The target was a DGC domain protein from Methanomicrobiales, possibly one domain of a longer chain.

Target sequence: MPIVLITCSGLSNVGRLTEQVGRQILTRRPGRVEWVRAQAGPKAIADAVAEASCVFVLDGCKDCCGSKKADEAGVKPSIRLMATKLGIVKDSRAEVRYDEIEAIQNATDLL

Starting nanobody, numbered sequentially rather than by an antibody scheme: EVQLVESGGGLVQAGGSLRLSCVASGINISNNVMAWYRQPPGNERDWVATITKRSTRYADSVKGRFTVSRDNAKNTLYLQMNSLEPEDTATYYCWDNLYDIWGQGTLVTVSS

The two are predicted to dock like this:
Amino acid sequence: MPIVLITCSGLSNVGRLTEQVGRQILTRRPGRVEWVRAQAGPKAIADAVAEASCVFVLDGCKDCCGSKKADEAGVKPSIRLMATKLGIVKDSRAEVRYDEIEAIQNATDLL
Amino acid sequence: EVQLVESGGGLVQAGGSLRLSCVASGINISNNVMAWYRQPPGNERDWVATITKRSTRYADSVKGRFTVSRDNAKNTLYLQMNSLEPEDTATYYCWDNLYDIWGQGTLVTVSS
């Protein structure tokens, strides 16, 4: 009964941050989650969550691309986090920083 | 009935200290992702600090001066504010991520 983690696919630093968090969780805790990117679309999301025990959505900012794709798939997240609500500054010119990855990973409590 | 209630605000001179409390009722805040925000007069609500199960994180403007902590037995979140500056003048709010609820705020005024 997997935990499904849905991440934002935006091109800004906060969108890329959500994907890097997903990638890190898969690398450091294989089998902990099934990772689905929002760009995979609502059908892929619906298929992934069909057997899920818990659905996490990790959005970068108020654009909520992960949450919107979950809504299109008819999925209500169990837990939702938004990087900018946790103090990460959206800046499309900025690189993702390691301390930001750690902050969001700690908030997920998936490691 | 789910509530967060902030207290401990007031008038303080620059260089002073205050401790804010956020008492939760109707929910258990242990291990929740929670944050402090502040809204300076006439401005947007700004992030101050986050506490998770395992970590804390601070805005650069308050790092080293403010400390967020939690007493699970009292179901209370705290913000210890030291070396206060006039720029810290704001209404301070606590927020719980799981329930997406805010307190009503407590006003902190720092005079020079």

The site spanned helical, strand and loop segments, including target Arg80, Lys85, Leu86, Asn106, Ala107 and Asp109. All structures, and all gains or losses in binding, were computed rather than measured. Residues below belong to the nanobody unless assigned to the target.

## Mutant 1

According to the structural model, R54I+R57Q+N97W greatly decreased binding relative to the starting design. Arg54 had formed a salt bridge with target Asp109, while Arg57 and Asn97 had hydrogen-bonded to the target backbone, at Leu86 and Gly87 and at Arg80, respectively. No reliable complex emerged to show which replacement mattered.

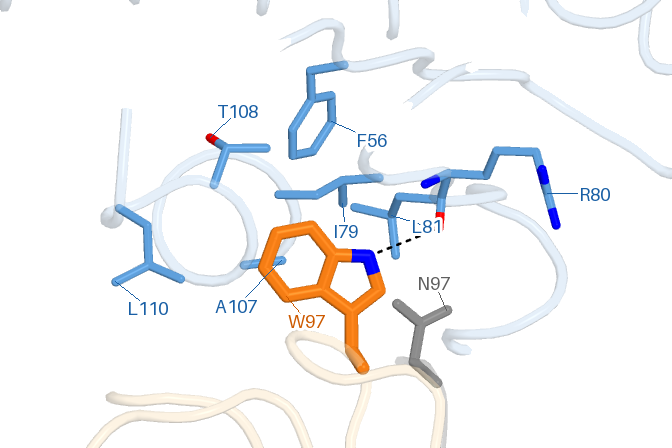
N97W near target Phe56, Ile79 and Leu81, with the old side chain gray, the new one orange and target residues blue. The close-ups each come from a single predicted structure, whose polar contacts are dashed; only those that persist from model to model count as bonds in the text.

## Mutant 2

On this prediction, T50Y+K53Y would make binding much weaker. In CDR2, Thr50 had grazed target Leu86 and Lys53 had paired with target Asp109. The mutant could not be placed with confidence; added bulk and lost charge were both plausible causes.

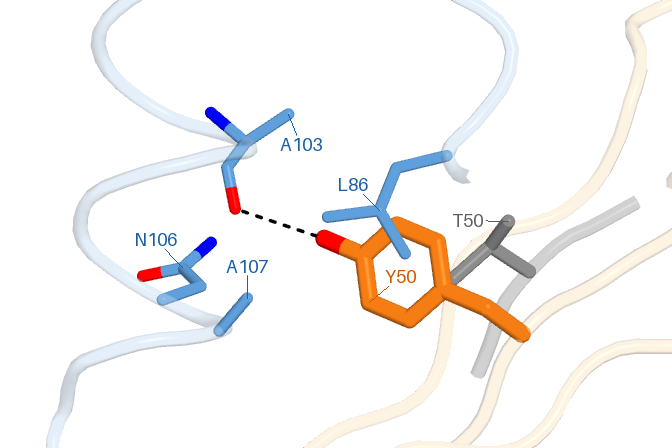
T50Y near target Leu86, Ala103 and Ala107.

## Mutant 3

Scoring placed V33T+R57V far below the starting design, without a dependable binding mode. Threonine put a hydroxyl where Val33 of CDR1 had packed against target Ala107, and valine lacked a side-chain donor for the hydrogen bonds of Arg57.

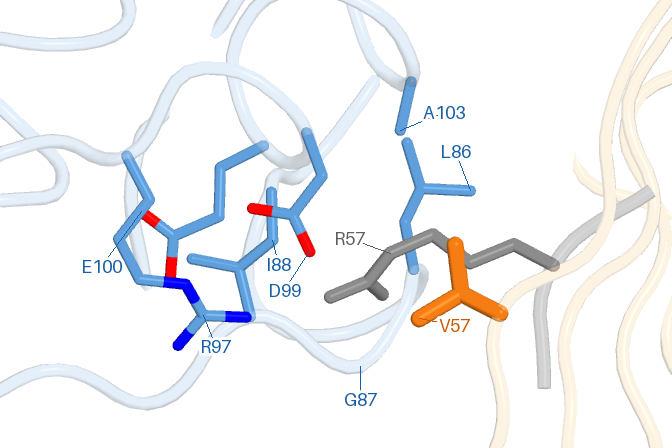
R57V near target Leu86, Gly87 and Ala103.

## Mutant 4

Introduced into the starting design, S55G+R57N severely impaired predicted binding, leaving the complex unresolved. Glycine removed the hydroxyl with which Ser55 had bonded to target Asn106. Asparagine, although polar, may have been too short to stand in for Arg57.

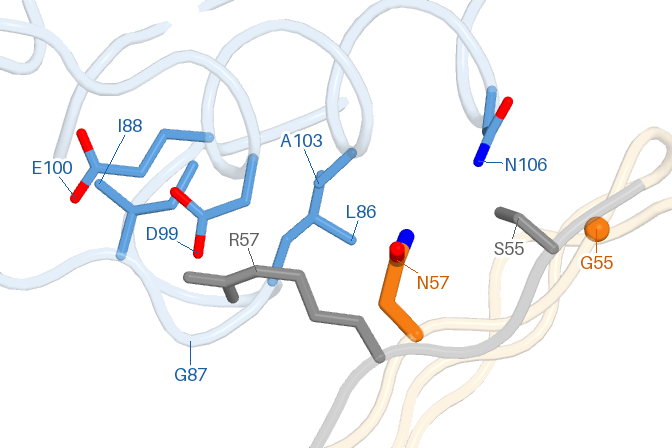
S55G+R57N near target Leu86, Gly87 and Asn106.

## Mutant 5

In the structural model, T50N+N97R increased binding. Asn50 packed against target Leu86, which threonine had only brushed. In CDR3, Arg97 gave up the bond to the target Arg80 backbone, but lay against target Phe56, Ile79 and Leu81 and bonded to the backbone of target Ala107. Arginine plausibly suited this patch because its long stem can cover hydrophobic residues while its tip donates hydrogen bonds.

Elsewhere, Tyr37, Arg57 and Leu98 gained packing on target Lys85, Ala103 and Ile79, respectively, while Ser55 and Trp95 lost some. Both mutations were carried forward, their separate contributions unknown.

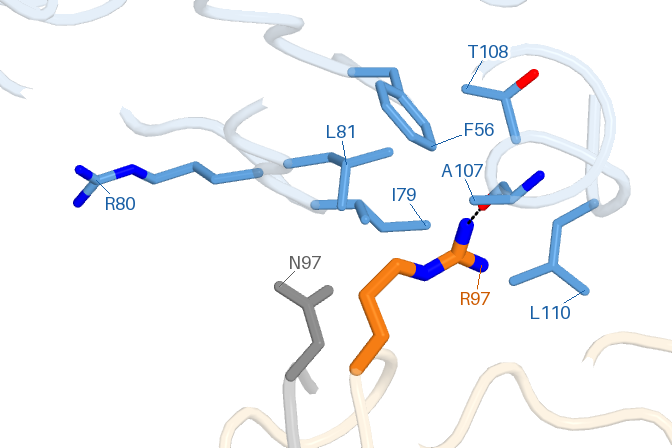
N97R near target Phe56, Ile79, Leu81 and Ala107.

## Mutant 6

V33L+S55N+R97Y was predicted to bind more weakly than mutant 5, the best design so far. Leu33 and Asn55 kept their respective target partners, Ala107 and Asn106. Tyr97 still covered target Ile79 and Leu81 but lost Phe56 and the Ala107 backbone bond, suggesting that a ring replaced only part of arginine's role. Asn50 also lost its packing on target Leu86.

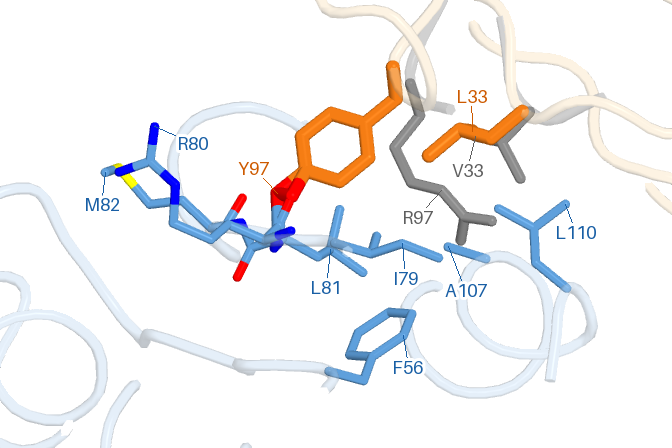
V33L+R97Y near target Phe56, Ile79, Leu81 and Ala107.

## Mutant 7

Scoring put V33F+R57F well below the best design so far, with no credible complex. A ring may have crowded target Ala107 where Val33 had fitted, and Phe57 could not reproduce arginine's bond to the target Leu86 backbone.

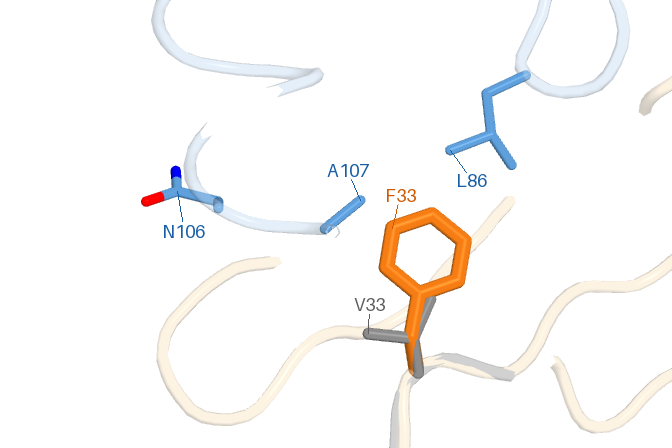
V33F, overlaid on the earlier pose, near target Leu86, Asn106 and Ala107.

## Mutant 8

Swapped into the best design so far, S55P+W95E sharply impaired modelled binding, and the orientation became uncertain. Proline removed the hydroxyl that had engaged target Asn106. Glutamate offered target Lys85 an opposite charge, but perhaps could not replace the broad packing surface of Trp95.

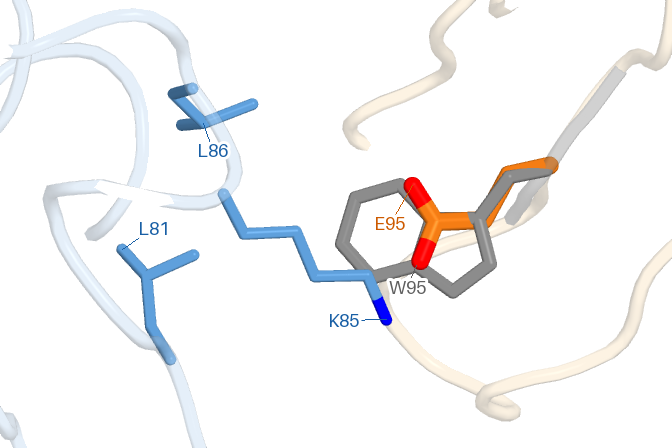
W95E, overlaid on the earlier pose, near target Leu81, Lys85 and Leu86.

## Mutant 9

According to the model, V33W+R57V greatly decreased binding and gave no trustworthy placement. Tryptophan may have been too large beside target Ala107, although the loss of Arg57 from target Leu86 and Ala103 could equally have been responsible.

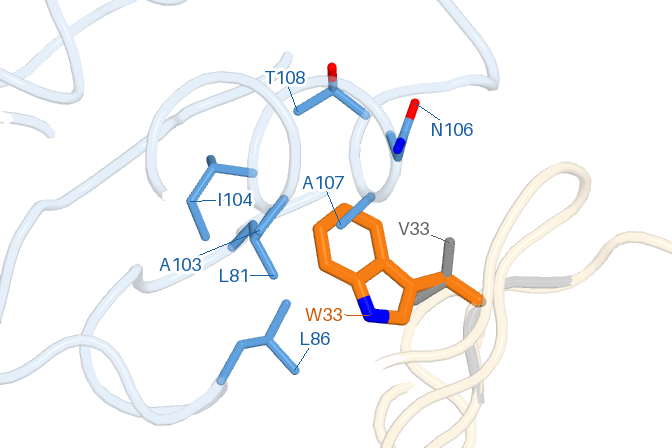
V33W, overlaid on the earlier pose, near target Leu81, Leu86 and Ala107.

## Mutant 10

On this prediction, R57P+R97K would make binding far weaker. Both arginines had combined packing with bonds to the target backbone, at Leu86 and Ala107, respectively. Lysine preserved the charge at 97, but with proline also present and the complex undefined, its adequacy remained unknown.

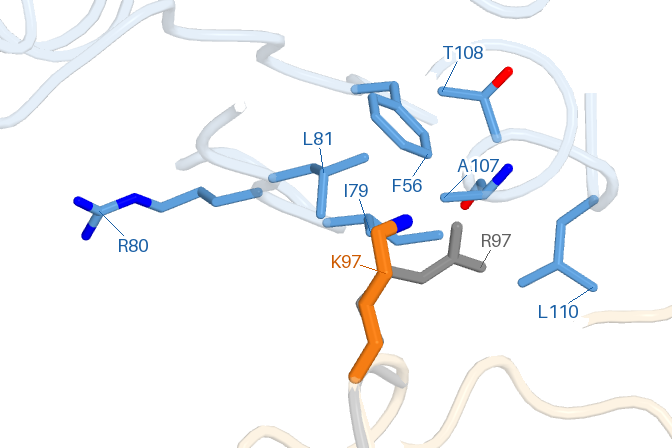
R97K, overlaid on the earlier pose, near target Phe56, Ile79, Leu81 and Ala107.

## Mutant 11

V33A+L98W scored far below the best design so far. Ala33 scarcely reached target Ala107, against which valine had packed. Trp98 retained leucine's contact with target Ile79, but neighbouring Arg97 lost target Phe56. A gap at 33 or crowding within CDR3 could have explained the decline.

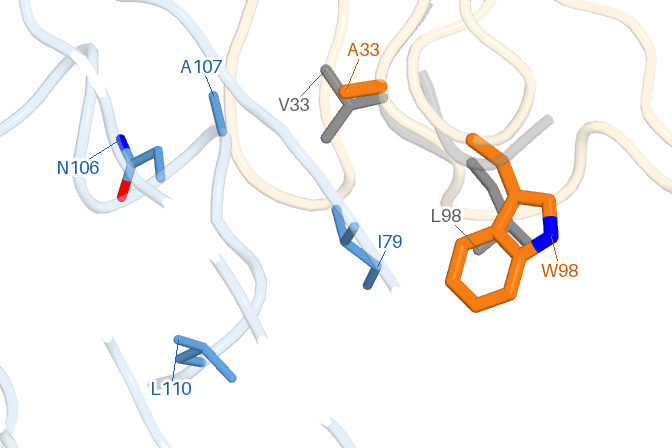
V33A+L98W near target Ile79, Ala107 and Leu110.

## Mutant 12

Introducing S55G+R57S+L98F strongly impaired predicted binding. The mutations removed the side chains that had bonded to target Asn106 and Leu86, and enlarged the one resting on target Ile79. Without a reliable complex, their effects could not be separated.

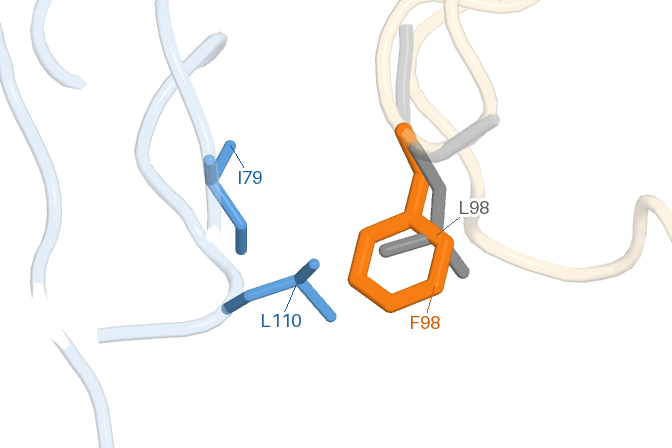
L98F, overlaid on the earlier pose, near target Ile79 and Leu110.

## Mutant 13

According to the structural model, K53R+L98G increased binding. Lys53 had only marginal contact with target Asp109 in mutant 5, whereas Arg53 formed a salt bridge, plausibly helped by its longer reach. Arg54 and Arg97 gained bonds to the backbone of target Leu111 and Thr108, respectively. Gly98 lost contact with target Ile79, suggesting that this packing was dispensable. This mutant became the best design so far.

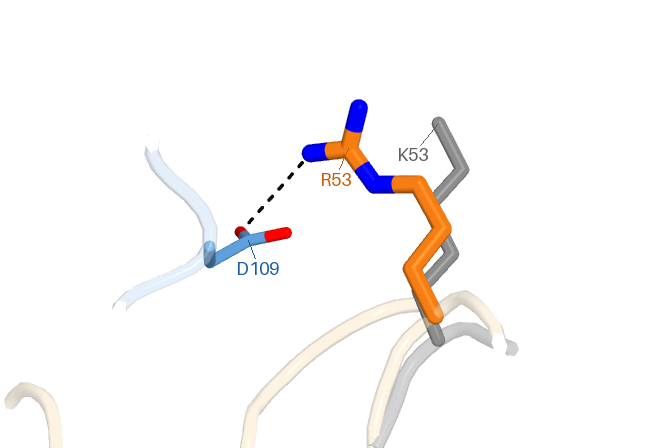
K53R near target Asp109.

## Mutant 14

N28T+R57Y+R97N was expected to make binding much weaker, and yielded no convincing complex. Asn28 had made no lasting target contact, so the likelier cause was removal of the arginines, which had engaged target Leu86 and Ala103 and the patch around Phe56.

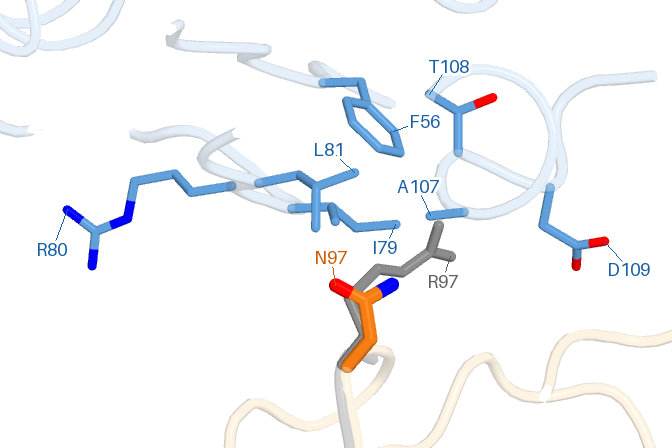
R97N, overlaid on the earlier pose, near target Phe56, Ile79, Leu81 and Thr108.

## Mutant 15

Scoring placed N31A+S55E about level with the best design so far. Like asparagine, Ala31 only skimmed target Asp109. Glu55 preserved the hydrogen bond to target Asn106 and added packing there, suggesting tolerance for another polar side chain. Neither mutation was kept.

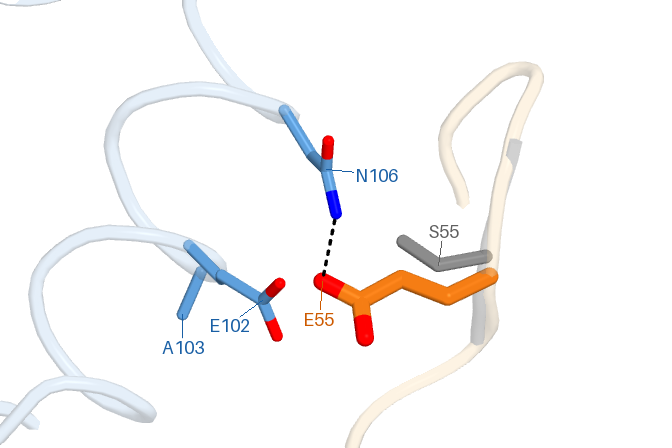
S55E near target Glu102, Ala103 and Asn106.

## Mutant 16

Swapped into the best design so far, R53K+D100L greatly impaired computed binding, leaving no assured orientation. Lysine may have weakened the salt bridge to target Asp109. Asp100 had only brushed target Arg80 here, but had paired with target Lys85 in the starting design, which leucine could not do.

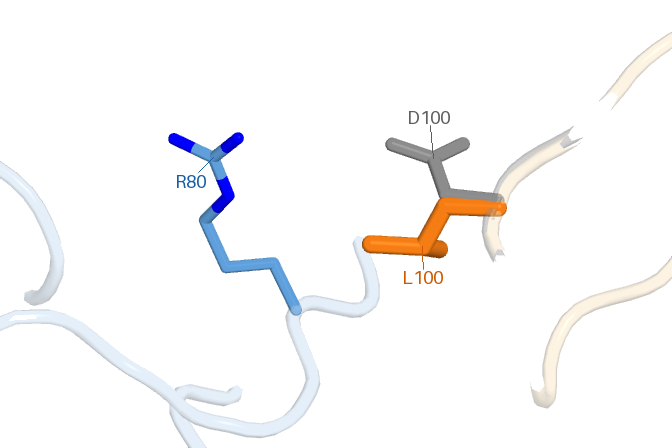
D100L, overlaid on the earlier pose, near target Arg80.

## Mutant 17

In the model, N32E+R54I+G98T increased binding, and all three mutations were carried forward. Ile54 kept arginine's packing on target Asn106 and lost its bond to the target Leu111 backbone, but removed a positive charge near target Arg29, possibly relieving repulsion. R54I had also appeared in mutant 1, so it was evidently tolerable in this different setting. Position 32 still made no persistent contact and Thr98 only grazed target Ser78, so contacts did not explain any contribution from either.

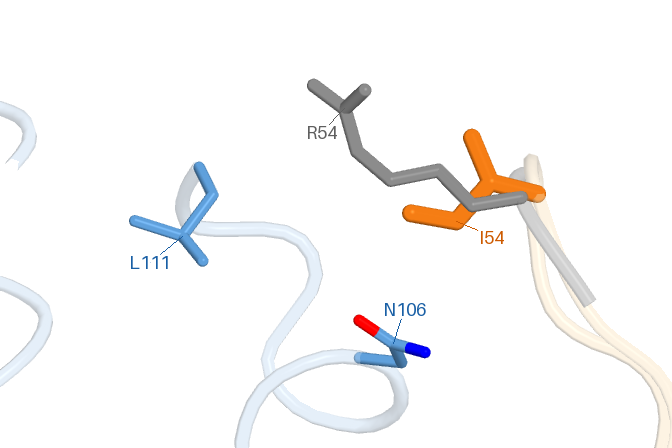
R54I near target Asn106 and Leu111.

## Mutant 18

On this prediction, S55P+R97S would make binding far weaker than in mutant 17. Pro55 lost serine's faint contact with target Asn106. Ser97 bonded to the target Arg80 backbone, as the original asparagine had, but gave up arginine's hydrophobic packing and its bonds to target Ala107 and Thr108. Val33 and Asn50 gained contacts around target Leu86, which apparently did not offset this or further losses at Thr52, Arg53 and Trp102.

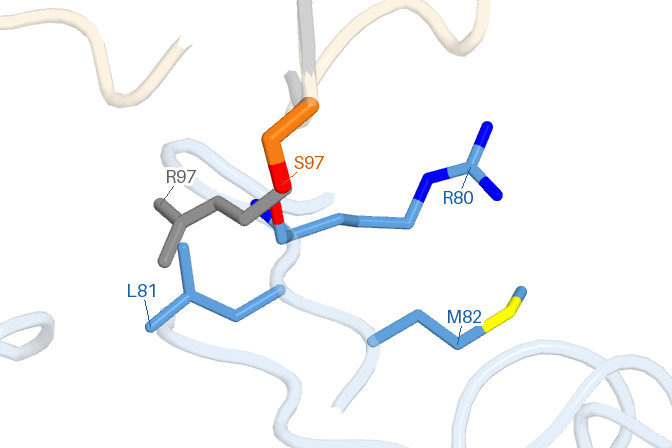
R97S near target Arg80, Leu81 and Met82, with the old binder overlaid on the new pose.

## Preferences of the site

The best design overall was mutant 17, carrying N32E+T50N+K53R+R54I+N97R+L98T. It was predicted to bind far better than the starting design, with a confidently modelled interface.

Final sequence: EVQLVESGGGLVQAGGSLRLSCVASGINISNEVMAWYRQPPGNERDWVANITRISTRYADSVKGRFTVSRDNAKNTLYLQMNSLEPEDTATYYCWDRTYDIWGQGTLVTVSS

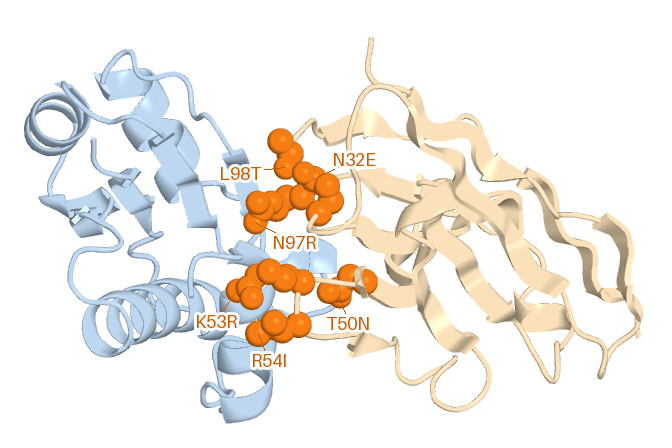
The final complex, with the target pale blue, the nanobody pale orange and side chains differing from the start as orange spheres.

The predictions favored arginine at three positions. Arg97 covered target Phe56, Ile79 and Leu81 while bonding to the backbone of Ala107 and Thr108. Arg53 paired with target Asp109 and bonded to the Leu111 backbone. Arg57 bonded to the target Leu86 backbone and packed on Ala103; every mutant lacking it fared far worse, although it was never changed alone.

Around these, the models favored compact Val33 and Thr52 against target Ala107, uncharged Ile54 against target Asn106, and Trp47 and Asn50 against target Leu86. Target Lys85 was met by aromatic Tyr37, Trp95 and Trp102 and by acidic Asp100. Position 55 tolerated serine or glutamate, and position 98 needed no large side chain.

Changes disfavored by the predictions, always in combination with others, included replacing those arginines, Val33, Trp95 or Asp100, placing aromatic rings at 50 or 98, and putting glycine or proline at 55.